The target is the ATPase component of an ABC-type phosphate transport system from Actinomycetota, possibly a single domain of it: MSEPLFAFEDVTLVRDGRPILDHVTLDIPTGGITAVTGPSGSGKSTLLRCCNLLEVPTSGRILYCGTPLTGFGSLDPLTLRRQVAMVFQRPTVFAGTAFDNLRAADGSLDEDAATALLSEVGLEASYLDREADTLSGGESQRLCLARALATQPDVLLADEVTSALDEDATGVLEELAHRLVAPEAQGGRDLSVLWVSHDPAQVQRIADRSILIDAGTVTA

The starting binder is a nanobody (VHH) of 123 residues: DVQLVESGGGLVQPGGSLRLSCVASGFTLSDYEMGWVRQAPGKGLEWVSDIFPGDITVYADSVKGRFAISRDNAKNTLYLQMNRLKPEDTAVYYCARHSEPYIFGTPLGIDIAGQGTQVTVSS

Predicted complex (target, then binder):
């Protein structure tokens, strides 16, 4: 497939009179882990959030598998958000059990399907009945990942998801990301992952390729 | 000092129309994902519609084609135009601001909601 997963075409995003992204032109390929790196405040998270319309460019456009995200002929936003899922730096668990959190993404989930999602992220079935606010930070992030996977996405956007985690929990999430991008024949989901990180050592460990953004611009 | 105040509810016959308003204070409405949720008698919260930054709109299947969400940035006000109303649309309607949740079509992840406005559709 020669078509990029995402194509940014002269994308600018201005917030409070300041360009956060400044004429970004960039192709992101399908498959593997593409890291987005750069200094704090460089626009990394903003670039990531544009991929599923959590942020909307001021000018320019973004194509997802050749289809515009906005304007004429664009994908339905609800369809886009099912296909392009996101996990945030701070776990966004809701009040209730882990099962309640999974059913928020898919109200039709039964216990067997929810257990399978938990197993996929390395959590045991006994977690279904756990109150989500009793989970550790690493467990909470894995629950949020399972919730994101419940919509059966093609793309995972990960926004500094390990930055607040200890070394062991970080390693678990890195290994899960590698398994998710693996081909289905090897037990993976064949996902494409965009991974924002400020940690160069982490990027070296996990990324198949990387994009550097600095002061709202992208360099090769 | 952050507030959402809903108005415009009332009693209406089936097939009728109402326009709900929600005045926001303490923040700029256009900077947030905003929406409407509703609660029918004896039921849980049900998501109705959201409007995103950039005025992208989405609707629950039960209201699509009949309801239209919009906003007036000059008045910092969110609207819900409800047409061809049905008895099953009877509910308290709440204006809501979403935090950072990425979960579509759910009443969860609401940061701030108003006190609600009653809509009753009855012959």
């Amino acid at each position: 497939m020669s078509e990029p997963l995402f194509a940014f075409e002269d994308v600018t995003l201005v917030r409070d009179g300041r360009p956060i992204l400044d004429h970004v032109t960039l192709d992101i390929p399908t498959g593997g882990i593409t890291a987005v790196t750069g200094p704090s405040g460089s626009g990394k998270s903003t670039l990531l959030r544009c991929c599923n319309l959590l942020e909307v460019p001021t000018s320019g456009r973004i194509l997802y598998c050749g289809t515009p995200l906005t304007g004429f002929g664009s994908l339905d936003p609800l369809t886009l958000r099912r296909q392009v899922a996101m996990v945030f730096q701070r776990p966004t668990v809701f009040a209730g059990t882990a099962f309640d959190n999974l059913r928020a993404a898919d109200g039709s989930l039964d216990e067997d399907a929810a257990t399978a999602l938990l197993s996929e992220v390395g959590l045991e079935a006994s977690y279904l009945d756990r109150e989500a606010d009793t989970l550790s930070g690493g467990e909470s992030q894995r629950l949020c990942l399972a919730r994101a996977l419940a919509t059966q996405p093609d793309v995972l956007l990960a926004d500094e998801v390990t930055s607040a985690l200890d070394e062991d929990a970080t390693g678990v999430l890195e290994e899960l990301a590698h398994r998710l991008v693996a081909p289905e024949a090897q037990g993976g989901r064949d996902l494409s992952v965009l991974w924002v990180s400020h940690d160069p050592a982490q990027v070296q460990r996990i990324a198949d390729r990387s994009i550097l953004i600095d002061a709202g611009t992208v360099t090769a | 000092d952050v507030q959402l105040v809903e108005s415009g509810g009332g009693l209406v016959q089936p097939g009728g129309s109402l326009r709900l308003s929600c005045v926001a204070s303490g923040f700029t409405l256009s900077d947030y994902e905003m929406g409407w949720v509703r609660q029918a008698p004896g039921k849980g919260l049900e998501w109705v519609s959201d409007i995103f930054p950039g005025d992208i709109t989405v609707y629950a299947d039960s209201v699509k084609g009949r309801f239209a969400i919009s906003r007036d940035n000059a008045k910092n006000t969110l609207y819900l135009q409800m047409n061809r109303l049905k008895p099953e649309d009877t509910a308290v309607y709440y204006c809501a601001r979403h935090s950072e949740p990425y979960i579509f079509g759910t009443p969860l992840g609401i940061d701030i909601a108003g006190q609600g406005t009653q809509v009753t559709v009855s012959s």

The site mixes positive charge with nonpolar surface. The target's helices present R49 and R81, which form salt bridges with the starting binder's E100 and E33, respectively. Target P77 and L78 make a hydrophobic patch, met by binder I56, V58 and F104. Binder I103 rests against a second patch, where the target's loop residue F94 joins A105 and R147, both in helices.

Residues are numbered sequentially along each chain, not by an antibody scheme. Nothing here is measured in a laboratory: the structures and the effects on binding are all computed predictions.

## Candidate 1: F52L

F52L, in the binder's CDR2 loop, is expected to help. The phenylalanine lies against target R81, whereas the smaller leucine only brushes target L53 and R81. Meanwhile, binder F104 gains contact with target P77. Removing the ring may let the neighboring loops settle more comfortably, even though position 52 itself now does less. The mutation is carried forward.

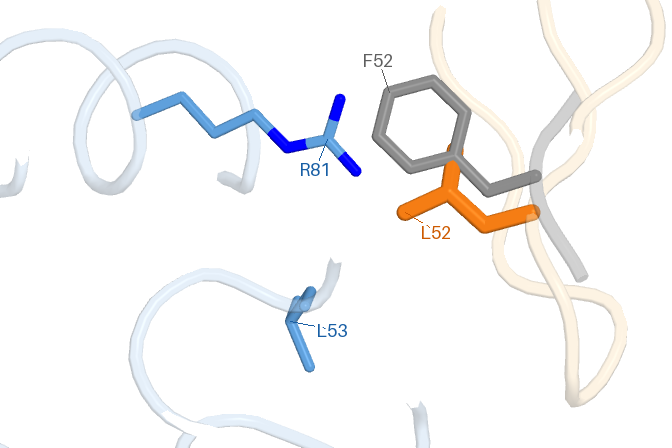
F52L beside target L53 and R81, with the old side chain in gray, the new one in orange and the target's residues in blue. Throughout, dashed lines are the polar contacts of just the one model drawn; the text counts only contacts that most of the models share.

## Candidate 2: E33D

With E33D in CDR1, the candidate ranks lower than the best design so far. Binder E33 forms a salt bridge with target R81, and the aspartate version cannot be placed reliably on the target. Aspartate keeps the negative charge but is one carbon shorter, so reach may matter here as well as charge. E33 stays.

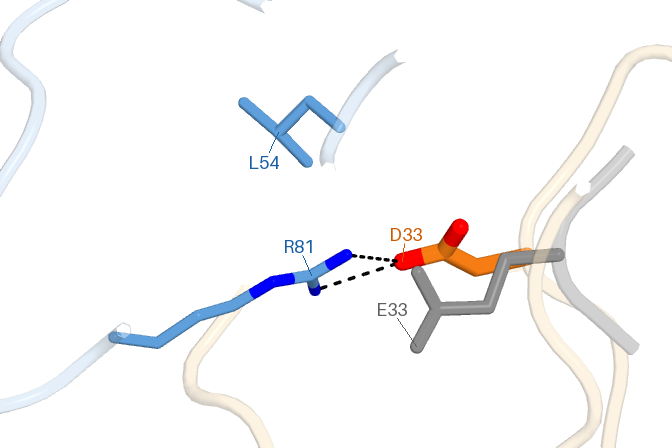
E33D with target L54 and R81.

## Candidate 3: F104W

Enlarging an aromatic side chain in CDR3 with F104W is predicted to be harmful. Phenylalanine covers target P77, L78 and R81, while tryptophan retains only L78 and R81. Binder Y102 picks up contact with target R81, but binder I103 loses its contact with target A104. The double ring probably shifts the loop away from a closer fit, and the mutation is dropped.

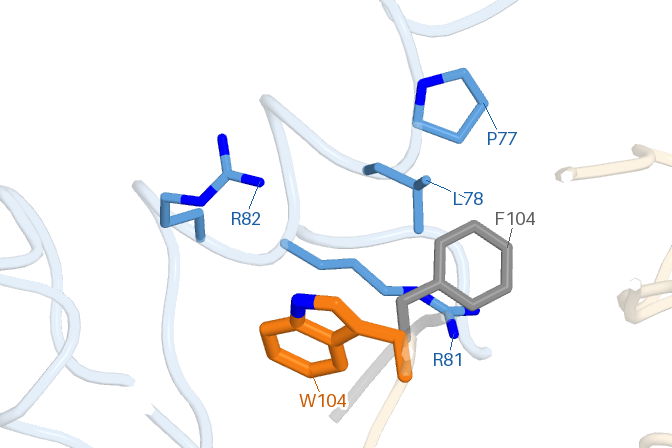
F104W with target P77, L78, R81 and R82.

## Candidate 4: E100R

E100R reverses a charge in CDR3 and is expected to hurt. In the model of the best design so far, the glutamate merely grazes target T92, without the salt bridge seen at the start. Arginine, however, brings a positive charge close to target R49. Repulsion between the two is the likely cost, so E100 remains.

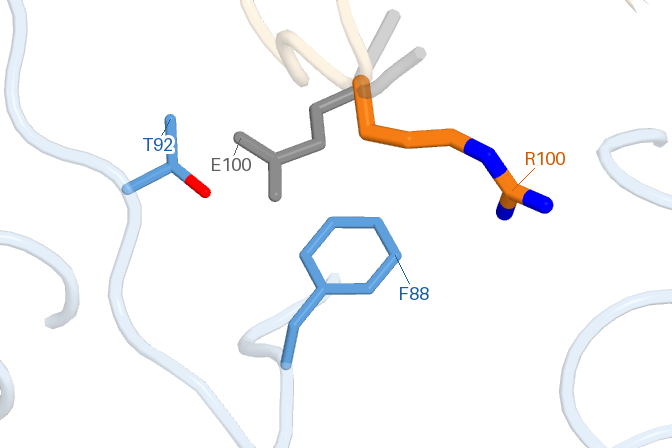
E100R with target F88 and T92.

## Candidate 5: I103M

The CDR3 mutation I103M ranks lower and is set aside. Isoleucine nestles against target F94, A104, A105 and R147. Methionine keeps the hydrophobic partners but loses R147. Both side chains are nonpolar, which suggests that shape makes the difference: branched isoleucine may fill this spot better than a flexible, unbranched chain.

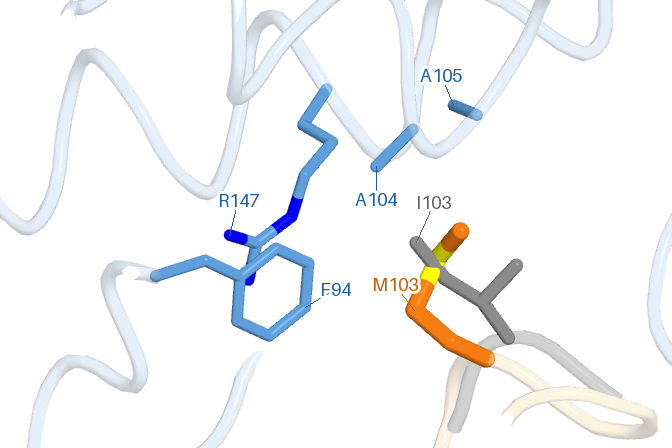
I103M with target F94, A104, A105 and R147.

## Candidate 6: I56M

In CDR2, I56M is predicted to be very harmful. The isoleucine sits against a nonpolar cluster of target L53, V56 and P77. With methionine, the model finds no dependable binding arrangement, so there are no new contacts to compare. The cluster may need a compact, branched partner, and binder I56 is retained.

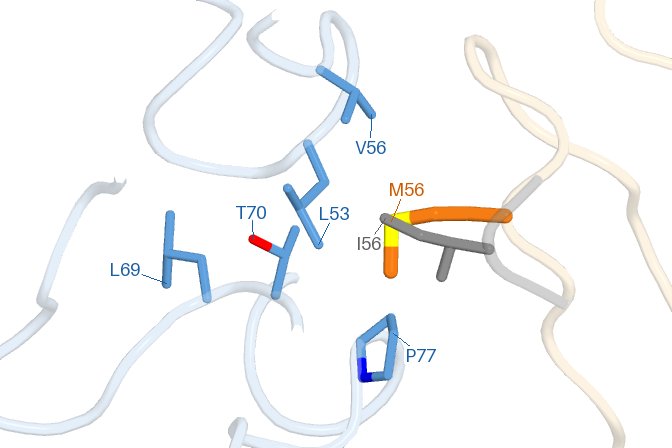
I56M with target L53, V56, L69, T70 and P77.

## Candidate 7: I56P

I56P, at the same position, ranks far lower than the best design so far. Isoleucine's contacts with target L53, V56 and P77 give way to a complex whose geometry is uncertain. Proline has less reach, restricts the backbone and lacks an amide hydrogen, so it could both weaken the packing and distort CDR2. It is not kept.

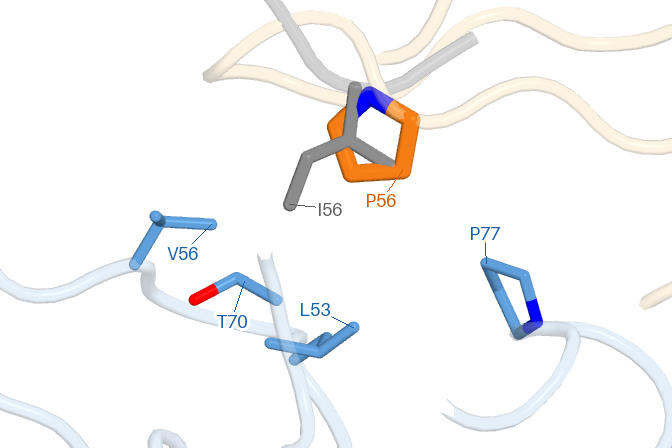
I56P with target L53, V56, T70 and P77.

## Candidate 8: E33P and P53V

Combining E33P in CDR1 with P53V in CDR2 is expected to hurt badly. Beforehand, binder E33 pairs with target R81 and binder P53 leans on target V56. Afterward, neither position can be located with confidence. Losing the salt bridge is a plausible cause, but the effects of the two mutations cannot be separated. Neither goes forward.

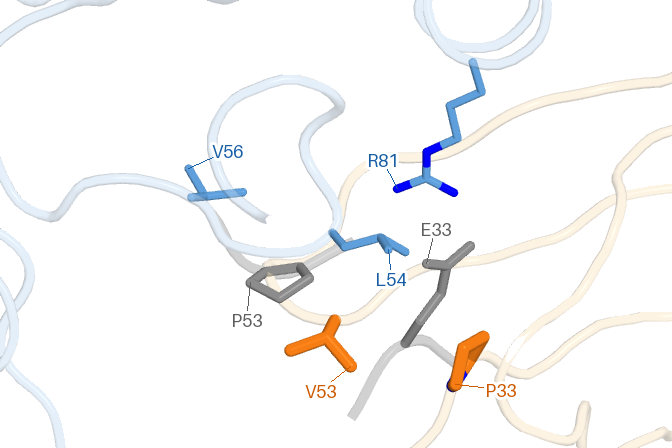
E33P and P53V with target L54, V56 and R81.

## Candidate 9: P53S and L108A

Together, P53S in CDR2 and L108A in CDR3 are predicted to be very helpful. Where proline rests on target V56, serine makes a hydrogen bond to the backbone of target L54. That residue lies in a loop, where backbone groups are often free to meet a small polar side chain.

At binder position 108, alanine keeps leucine's contact with target F94 but gives up target A104. Binder Y102 also gains a hydrogen bond to target R81. The new polar contacts may explain the gain, as may the reduced bulk in CDR3, and neither mutation can take the credit alone. Both join the best design so far.

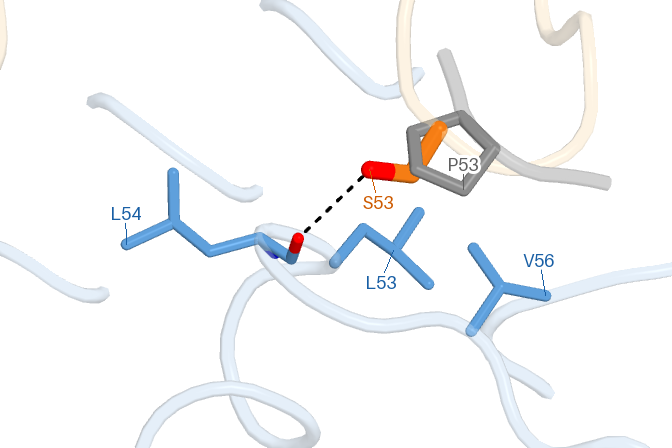
P53S with target L53, L54 and V56.

## Candidate 10: F104L

F104L ranks higher and is carried forward. Leucine touches target P77, L78 and R81, just as phenylalanine does. Elsewhere, binder V58 gains contact with target L78, while binder Y102 loses its hydrogen bond to target R81 and binder I103 loses target R147.

These trades do not clearly explain the result. Taken with the tryptophan candidate, though, it suggests that this helical patch prefers a moderately sized hydrophobic group and has no need for an aromatic ring.

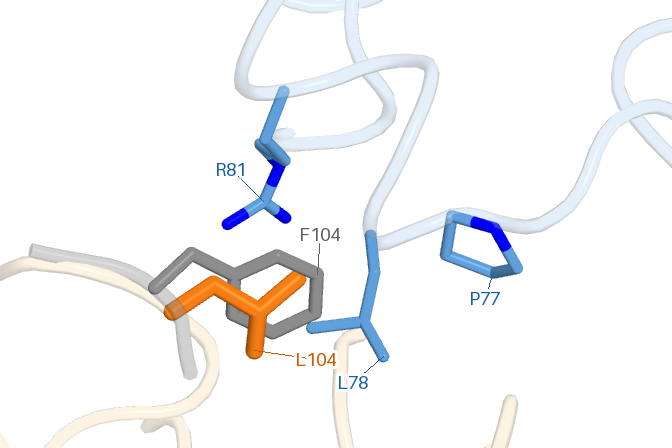
F104L with target P77, L78 and R81.

## Candidate 11: S53I

S53I is predicted to be harmless, ranking about level with the best design so far. Serine hydrogen-bonds to the backbone of target L54 and lies against target V56, whereas isoleucine only skims both. The contacts do not explain why this costs so little, and the result cautions against crediting the gain in candidate 9 to that hydrogen bond alone. With no advantage to the swap, S53 stays.

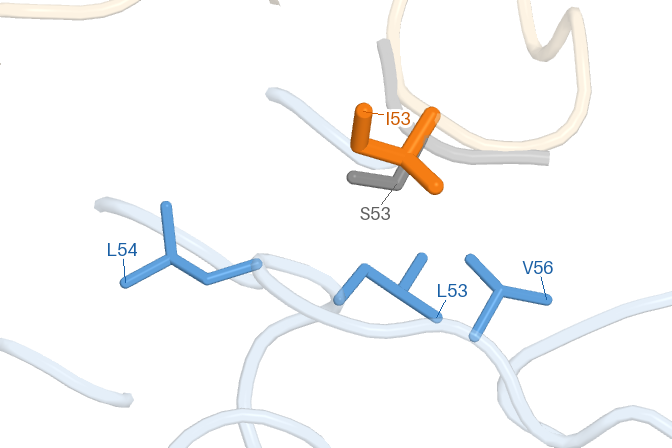
S53I with target L53, L54 and V56.

## Candidate 12: E100M

Removing a CDR3 charge with E100M is expected to hurt. In the best design so far, the glutamate forms a salt bridge with target R49 and lies along target F88. Methionine contacts target L54 instead. Binder I103 regains target R147 and binder A108 reaches target A104, but this packing apparently cannot replace the charge pair. E100 is kept, and both substitutions tried here point to a preference for an acid near target R49.

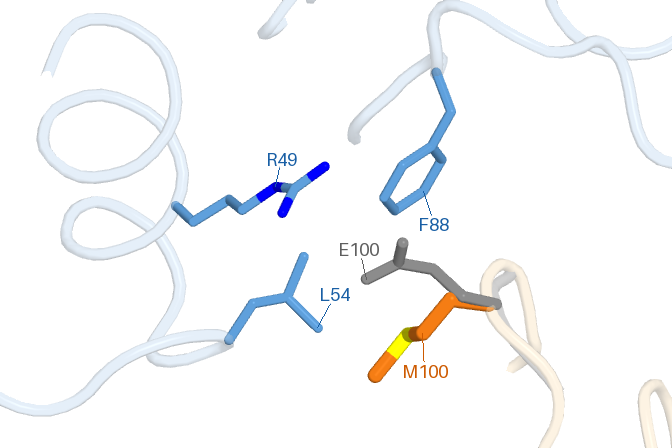
E100M with target R49, L54 and F88.

## Candidate 13: G109F

G109F, later in CDR3, ranks far lower. Glycine makes only glancing contact with target F94, and the new ring settles onto target F94 and A104. In doing so it seems to displace its neighbors: binder I103 loses both of those partners, and binder A108 loses target F94. The loop may also miss glycine's backbone flexibility. G109 remains.

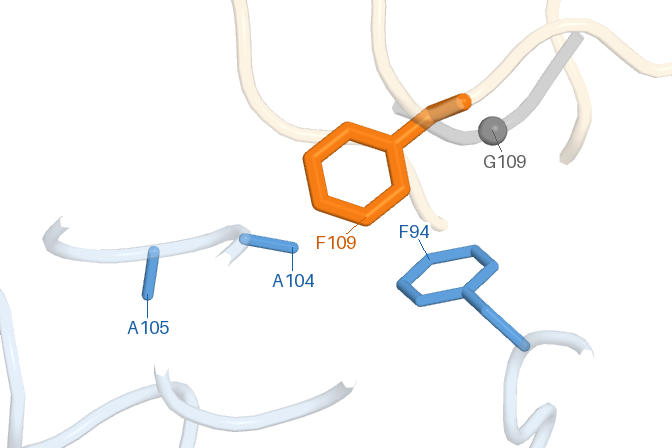
G109F with target F94, A104 and A105.

## Candidate 14: E33M and I56F

The pairing of E33M in CDR1 and I56F in CDR2 is predicted to be very harmful. It removes the acid that pairs with target R81 and puts a bulky ring in place of the isoleucine touching target L53. No trustworthy placement of the binder results. Both positions are sensitive to single mutations, so either change or both could be responsible, and neither is adopted.

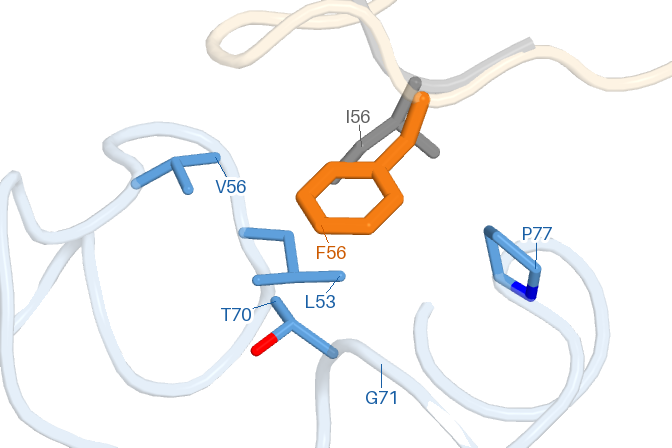
I56F with target L53, V56, T70, G71 and P77.

## The resulting design

The best design overall is candidate 10, which carries F52L, P53S, F104L and L108A. It ranks far higher than the start, and its interface is predicted with confidence.

Its sequence is: DVQLVESGGGLVQPGGSLRLSCVASGFTLSDYEMGWVRQAPGKGLEWVSDILSGDITVYADSVKGRFAISRDNAKNTLYLQMNRLKPEDTAVYYCARHSEPYILGTPAGIDIAGQGTQVTVSS

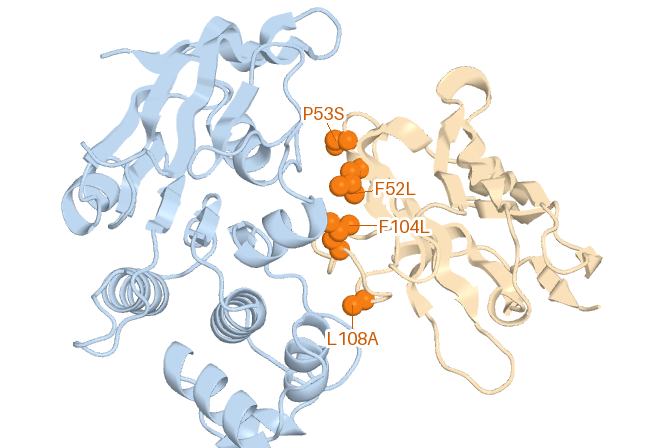
The whole final complex, with the target in pale blue, the binder in pale orange and the side chains that differ from the start as orange spheres.

## What this target wants from a binder

The predictions favor glutamates at binder positions 33 and 100, facing target R81 and R49, with branched hydrophobic side chains covering the nonpolar surface. Binder I56 meets target L53, binder I103 covers target F94, A104 and A105, and binder L104 lies across target P77, L78 and R81. Binder W47 and V58 add contacts around target L78, and binder P101 meets target F88 and T92, although none of these three is varied.

Around this core, the predictions favor leucine over phenylalanine at binder position 52, and small residues at 108 and 109 beside target F94. The evidence for A108 comes only from its pairing with S53, and position 53 accepts isoleucine about as well as serine.

The changes to avoid in the binder, by these predictions, are shortening the acid at 33, removing or reversing the charge at 100, replacing either interface isoleucine with methionine, putting proline at 56, and adding aromatic bulk at 104 or 109.